Target, a bacterial ribosome hibernation promoting factor: MKLHITARHFTAPEPLKAFARQEVARLEKYYDGIIEGEVILSWEKQTQVAEVLLKVYGQRLAATEKSENIRKSITLAVDKLERQVKKYKERLHKRGNGKAEREFDARRVAAM

Starting antibody Fv: VH: QITLKESGPTLVKPTQTLTLTCTVSGFSLTEYLVHWIRQPPGKALEWLGVIYLDGDADYNAAFMSRLTITKDNSKNQVVLTMNNMDPVDTATYYCARNDPFYNGFDYWGQGTLVTVSS VL: DIQMTQSPSSLSASVGDRVTITCKASQDIDSNLAWYQQKPGKAPKLLIYDASYRATGVPDRFSGSGYGTDFTFTISSLQPEDIATYFCQQRHGGKYTFGQGTKLEIK

Folding the sequences together gives this model.
């Protein structure tokens, strides 16, 4: 997927950017149709915030986590997104099995 | 080139107030944190406190009653004030930069030895 | 406050030896630990940040590991210029604590 990493209040070094790319890349094993991702990193005193946004067909998925460790915040946000990606893939799987519900079809038509 | 330099008196009498200035270069006090840390002769380092980007500060609880840290972003200066000095406060005083993404102090001043004696 | 227990307090080793130093935190600090080298009369030099990442320009014989409470610093092949005091530093709740240090000498 295409991934953008943005940092506020500090400069993120390449090792931190590489960590973020690796964590977000874990999501591709659950769904290979992730179009684009964005990681927004910020720091305020002892609080380090990671916001991760994913673009999939027809919607955006997002998670935000805070901790005293930026790497931990990234991992926690990606863990939240893993659950969302699995749910999104499950809804597509129901459609792919020919058991698509009208609500699922309506969401796909709206995204076209 | 990133540098920090401590300046101020090297000899202080008991009960007097110590004022040290950290002058920084090569980075902005609006983007990086500066800490004060001291080392008594032959002993471990002691963290004294930090000045945050917004000018708020946090201190080591052992010293907070007599410690103030301030800064002037336009002058590239961070100032430590420590009241009621005692001979046990004899130490080398450092200022150090904290990059928010590092859990550590990546640049240090050379340090200044402050002796507290009669 | 979190206490840092560093061991050993002093260590004597030969050039080429593998050296291991440990720090234990009294509470879980995730990976919020750094390692420093300090030579007499000099300011500390950052070697390892976030428990395991080498600072810029630090030789790869220096490494760190650990998460939570137990942390290890290793010099894989000791060099003569590595004579120094080594210590850890933690961050928790916006406060900082240093280990008491390990004085490393060459036999």

The site combines target loop residues His9, Phe10, Thr11 and Pro13, helical Pro15 and Leu16, a strand-and-loop stretch from Trp43 to Gln48, and Glu68 to Lys72, where a loop enters a helix. Binder residues are marked HC (heavy chain) or LC (light chain), and unmarked residues are the target's. Numbering runs sequentially along each chain. All structures and binding outcomes here are computed, and none comes from an assay.

Trial 1 applies HC Y52M/LC G93K to the starting design, where HC Tyr52 lies against Trp43 and Lys45 and the LC Gly93 backbone hydrogen-bonds to Glu68. The result is a large predicted loss. The complex cannot be modelled reliably, and neither swap can be singled out.

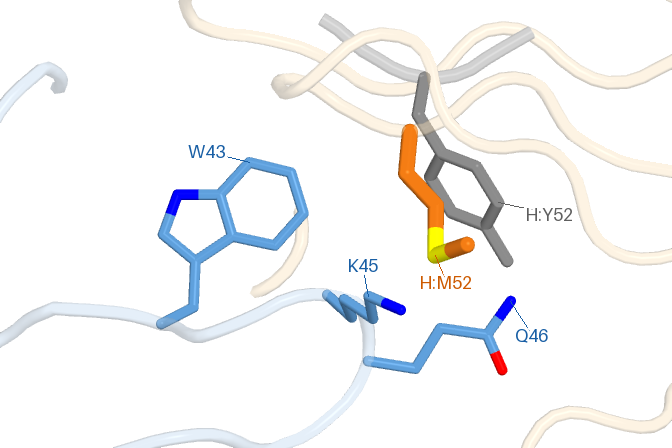
HC Y52M near Trp43, Lys45 and Gln46, with the old side chain gray, the new one orange and target residues blue. Only one of the repeated predictions is pictured each time, with dashes for its possible hydrogen bonds; only those that persist from model to model count as bonds in the text.

Trial 2, HC F101Y, adds a hydroxyl to a CDR-H3 ring that touches Phe10 and Leu16. It is predicted to bind far worse. No dependable pose emerges, but this hydrophobic patch may be unable to accommodate a polar tip.

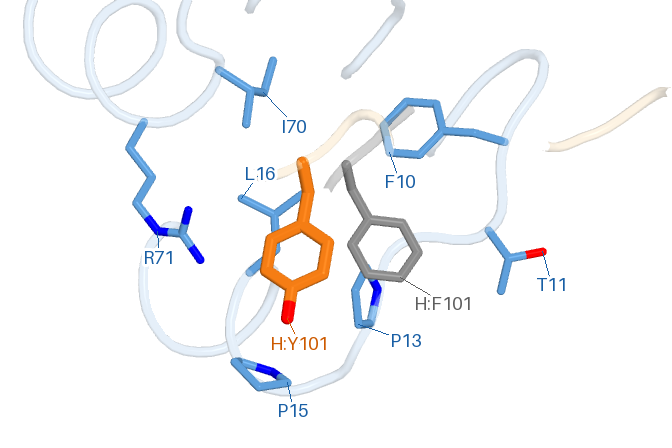
HC F101Y among Phe10, Pro13, Pro15, Leu16 and Arg71.

Trial 3 is LC Y49M, at a framework position that grazes Pro15 and Arg71. A large predicted loss follows. The pose becomes uncertain, and such light contacts do not explain the size of the effect.

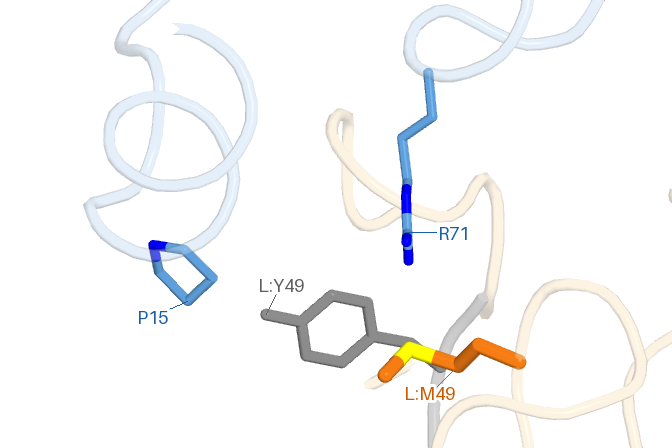
LC Y49M beside Pro15 and Arg71.

Trial 4, HC L53Y, replaces a CDR-H2 leucine that only brushes His9. It gives a predicted gain and becomes the running best. The tyrosine rests against Phe10 and Trp43, suggesting that a larger ring reaches aromatic surface the leucine misses. HC Thr30 also gains hydrogen bonds to Thr11, and HC Asp58 a salt bridge to Lys45.

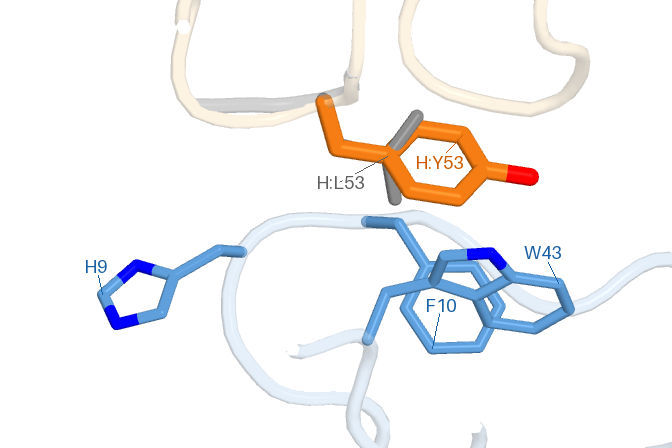
HC L53Y with His9, Phe10 and Trp43, the old binder laid onto the new pose.

Trial 5 makes HC L33Q/N98I. HC Leu33 contacts Trp43, while HC Asn98 has no lasting target partner. The pair is predicted to bind better and joins the running best. HC Ile98 now meets Trp43, and HC Gln33 sits lightly by Trp43, Glu44 and Lys45. Hydrogen bonding to Thr11 passes from HC Thr30 to HC Glu31 and HC Tyr32. Isoleucine may take over the hydrophobic role at Trp43, though neither swap is tested alone.

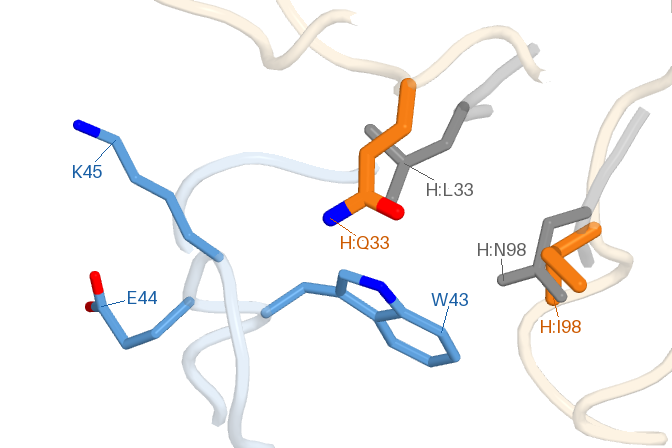
HC L33Q/N98I with Trp43, Glu44 and Lys45, the old binder laid onto the new pose.

In trial 6, HC D54L replaces an aspartate salt-bridged to Lys45. The predicted loss is large. Leucine finds no stable contact, and HC Asp56 stops lying against Lys45, so this lysine probably needs an acidic partner here.

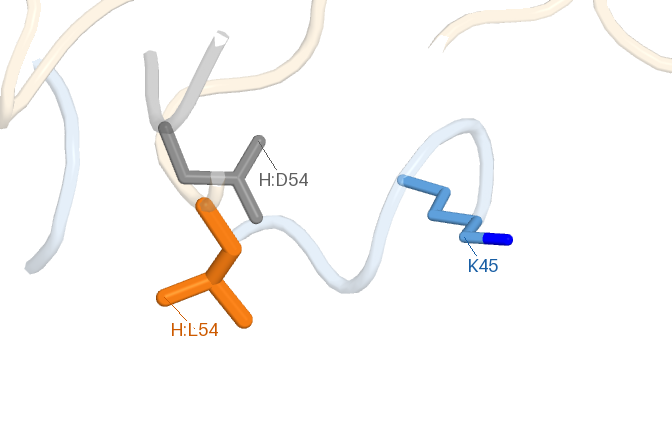
HC D54L next to Lys45.

Trial 7, HC N103G, removes a side chain that hydrogen-bonds to Gln48 and the Glu68 backbone. The design is predicted to bind much worse. Glycine holds nothing on the target, and LC Arg91 loses its Glu68 salt bridge and its bond to the Gln46 backbone. Missing polar contacts and a looser CDR-H3 are plausible causes.

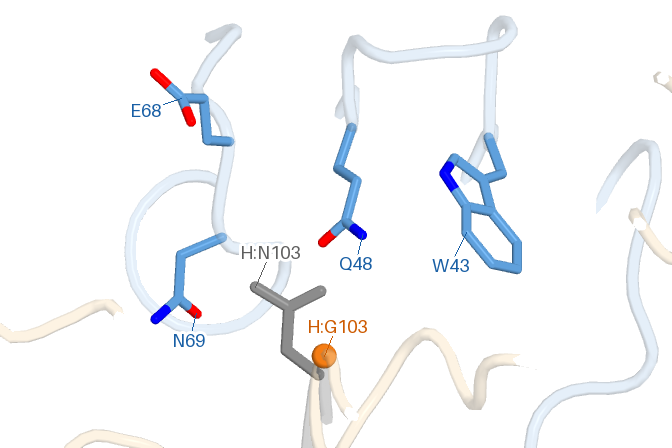
HC N103G with Trp43, Gln48, Glu68 and Asn69.

Trial 8 changes the same partner of Gln48 and Glu68 with HC N103Y. Predicted binding is about level, and the running best keeps asparagine. Tyrosine lies along Gln48, Asn69 and Ile70 and hydrogen-bonds to the Ile70 backbone, which apparently compensates for the bonds it gives up.

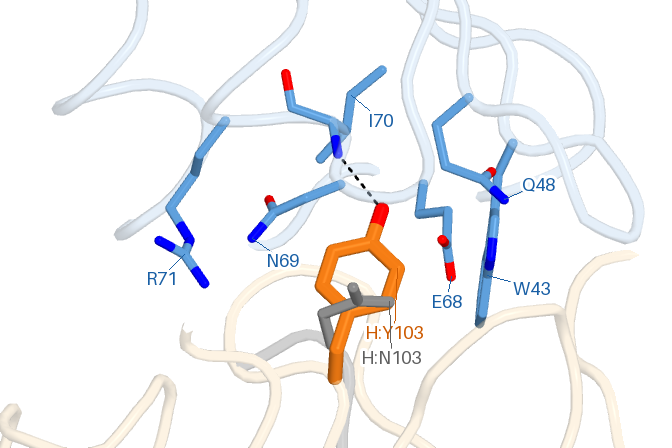
HC N103Y with Gln48, Glu68, Asn69 and Ile70.

Trial 9, HC Y52T/Y53Q, exchanges two rings that contact Lys45, with HC Tyr53 also touching His9. It brings a predicted loss. Both new residues only skim the target, and the salt bridge from HC Asp54 to Lys45 disappears. The rings may help hold the lysine near that acid.

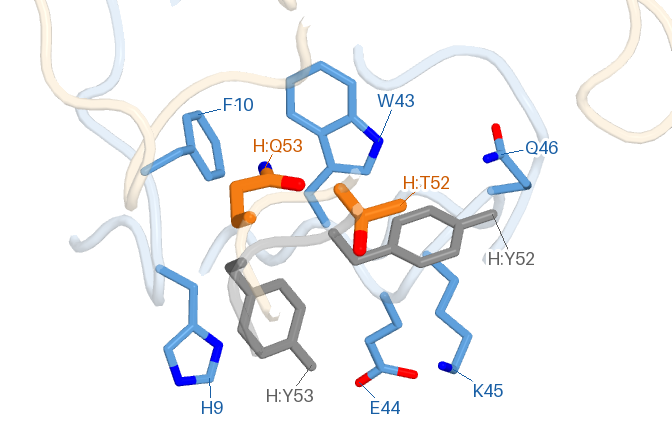
HC Y52T/Y53Q near His9, Phe10, Trp43, Lys45 and Gln46.

Trial 10 is HC Y32N/Q33H. HC Tyr32 touches Phe10 and Thr11 and bonds to the Thr11 backbone, while HC Gln33 lightly meets Trp43 to Lys45. Predicted binding hardly changes, and the pair is not kept. HC His33 leans on Trp43 and hydrogen-bonds to it, perhaps offsetting the fainter contact of HC Asn32 with His9 and Thr11.

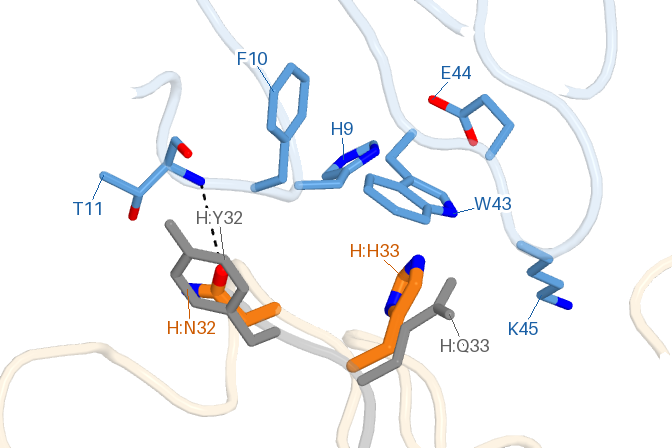
HC Y32N/Q33H with His9, Phe10, Thr11 and Trp43.

Trial 11 combines HC Y32S with LC H92N/G94T. HC Tyr32 engages Phe10 and Thr11, both LC residues graze Glu68, and LC Gly94 also brushes Gln46. The outcome is a predicted gain, and all three swaps enter the running best. LC Thr94 settles against Gln46, while HC Ser32 and LC Asn92 make only faint contact. HC Gln33 gains hydrogen bonds to Trp43 and the Glu44 backbone. A smaller neighbour may let that glutamine seat better, but the credit cannot be divided.

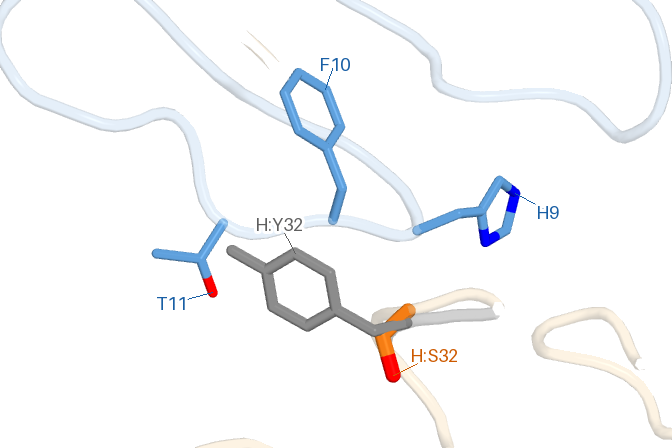
HC Y32S beside His9, Phe10 and Thr11.

Trial 12, LC Y49D, puts an acid in place of a ring that now rests on Arg71. It is predicted to bind worse. Aspartate does form a salt bridge with Arg71, but HC Gln33 and HC Tyr53 lose their bonds to Glu44. Taken with the methionine result, this suggests that the ring supports the interface in a way that charge does not replace.

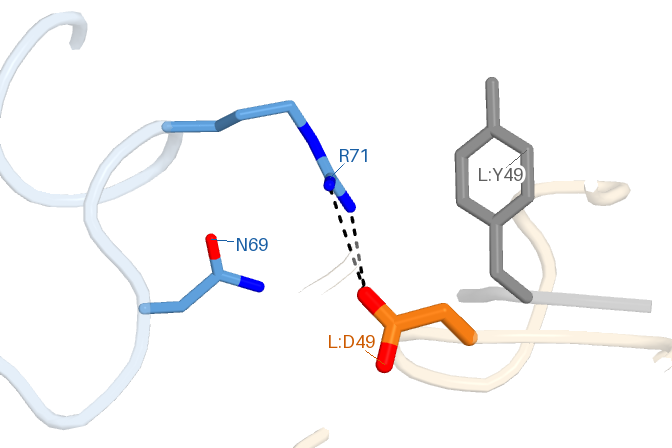
LC Y49D with Asn69 and Arg71.

Trial 13 makes HC Y53N/F101S with LC R91I. HC Tyr53 touches His9 and bonds to Glu44, HC Phe101 sits against Pro15, Leu16 and Arg71, and LC Arg91 bonds to the Glu68 backbone. There is a large predicted loss. No trustworthy pose remains, possibly because separate parts of the site lose their partners together.

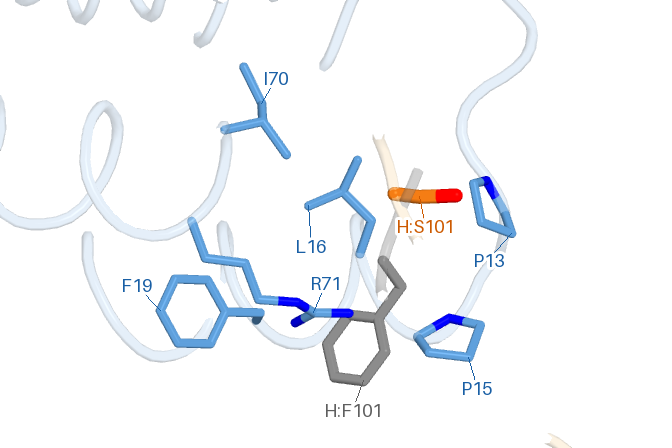
HC F101S among Pro13, Pro15, Leu16, Phe19 and Arg71.

Trial 14, HC D54Y/N103L, replaces an acid paired with Lys45 and an amide that bonds to the Glu68 backbone and touches Asn69. This design is predicted to bind far worse. HC Tyr54 lies against Lys45, and HC Leu103 against Trp43 and Asn69. Packing seems a poor substitute for the polar bonds, although trial 6 suggests that losing the acid could suffice.

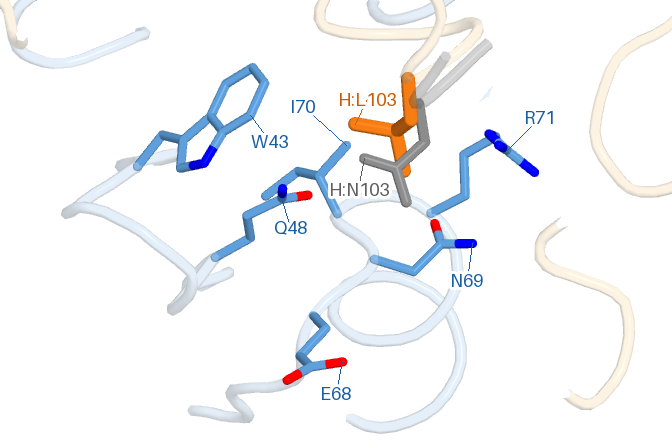
HC N103L near Trp43, Gln48, Glu68 and Asn69.

Trial 15 is HC T30L/LC D50Y. HC Thr30 just reaches His9, while LC Asp50 bonds to Asn69 and pairs with Arg71. A large predicted loss results. HC Leu30 stays peripheral, and LC Tyr50 keeps a bond to Asn69 without the salt bridge. That missing charge pair is the likelier cause, though it is not isolated.

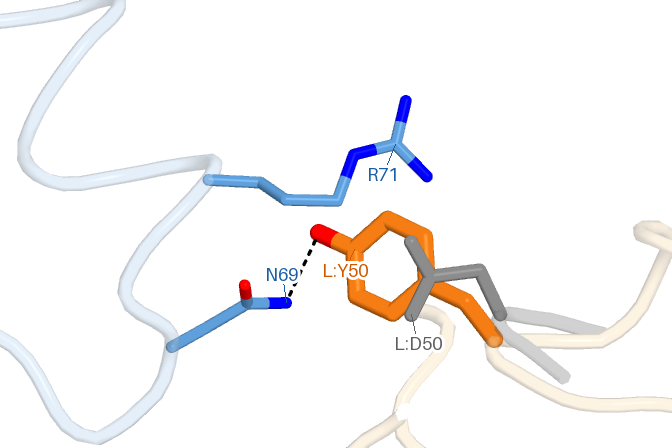
LC D50Y beside Asn69 and Arg71.

Trial 16 joins HC Y53L/A57T with LC T94G. HC Tyr53 engages His9 and Glu44, HC Ala57 has no regular contact, and LC Thr94 touches Gln46. The combination is predicted to bind much worse. HC Leu53 retains His9 but not the Glu44 bond, HC Thr57 adds no contact, and LC Gly94 scarcely reaches Gln46. Undoing two previously kept swaps probably accounts for this.

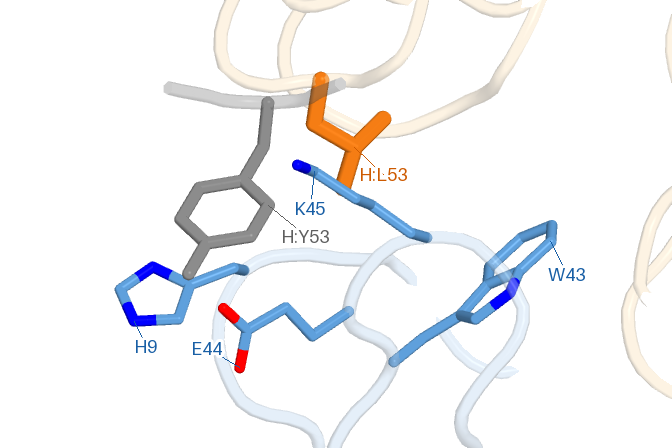
HC Y53L with His9, Trp43, Glu44 and Lys45.

In trial 17, HC P100M replaces a proline nestled against Phe10, Pro13 and Trp43. The predicted loss is large. Methionine touches Phe10, Trp43, Gln48 and Ile70 but leaves Pro13, and HC Gln33 loses its bonds to Trp43 and Glu44. Proline's compact, rigid shape likely matters more than extra reach.

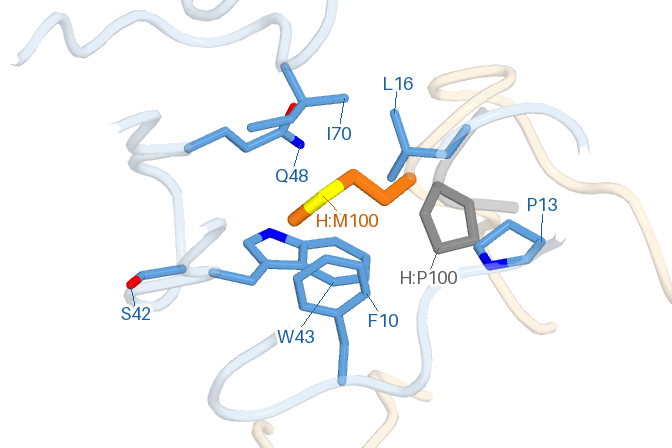
HC P100M among Phe10, Pro13, Trp43, Gln48 and Ile70.

Trial 18, HC S32N, enlarges a serine that only brushes His9. It is predicted to bind far worse. Asparagine gains a hydrogen bond to Thr11, but HC Gln33 again loses its bonds to Trp43 and Glu44. The new bond may draw CDR-H1 away from a more valuable arrangement.

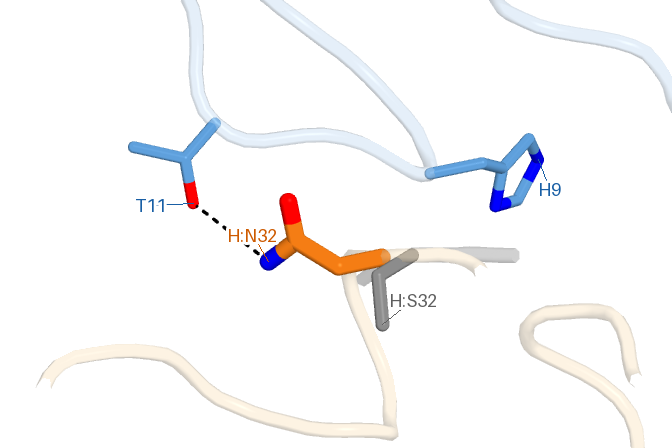
HC S32N next to His9 and Thr11.

The best design overall comes from trial 11 and is predicted to bind far better than the start. It carries HC Y32S/L33Q/L53Y/N98I and LC H92N/G94T.

Final Fv: VH: QITLKESGPTLVKPTQTLTLTCTVSGFSLTESQVHWIRQPPGKALEWLGVIYYDGDADYNAAFMSRLTITKDNSKNQVVLTMNNMDPVDTATYYCARIDPFYNGFDYWGQGTLVTVSS VL: DIQMTQSPSSLSASVGDRVTITCKASQDIDSNLAWYQQKPGKAPKLLIYDASYRATGVPDRFSGSGYGTDFTFTISSLQPEDIATYFCQQRNGTKYTFGQGTKLEIK

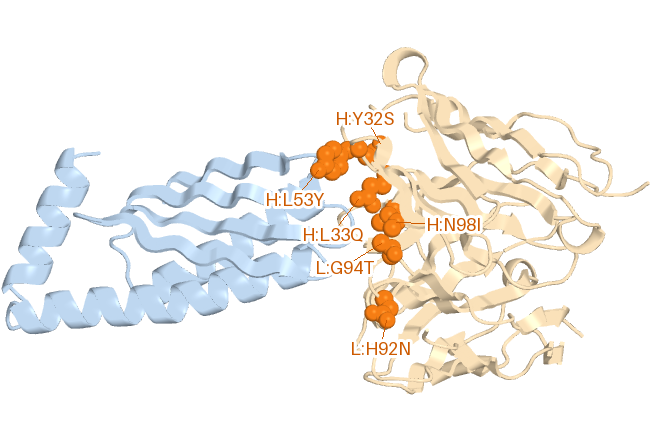
The whole final complex, with the target pale blue, the binder pale orange and side chains that differ from the start as orange spheres.

The predictions favor a hydrophobic CDR-H3 core, with HC Ile98 on Trp43, rigid HC Pro100 against Phe10, Pro13 and Trp43, and HC Phe101, without a hydroxyl, against Pro15, Leu16 and Arg71. Beside it, they favor small HC Ser32 and an HC Gln33 that hydrogen-bonds to Trp43 and the adjoining backbone. Tyrosines at HC 52 and 53 cover Lys45 and His9, acids at HC 54 and 56 pair with Lys45, and LC Thr94 meets Gln46.

Along Glu68 to Arg71, the modelled interface relies on a ring at LC 49, an acid at LC 50 and a hydrogen-bonding side chain at HC 103, where asparagine and tyrosine fare similarly. The predictions disfavor trading salt bridges for bulk, stripping the rings from CDR-H2 or CDR-H3, and adding a local contact at the expense of the HC Gln33 hydrogen bonds.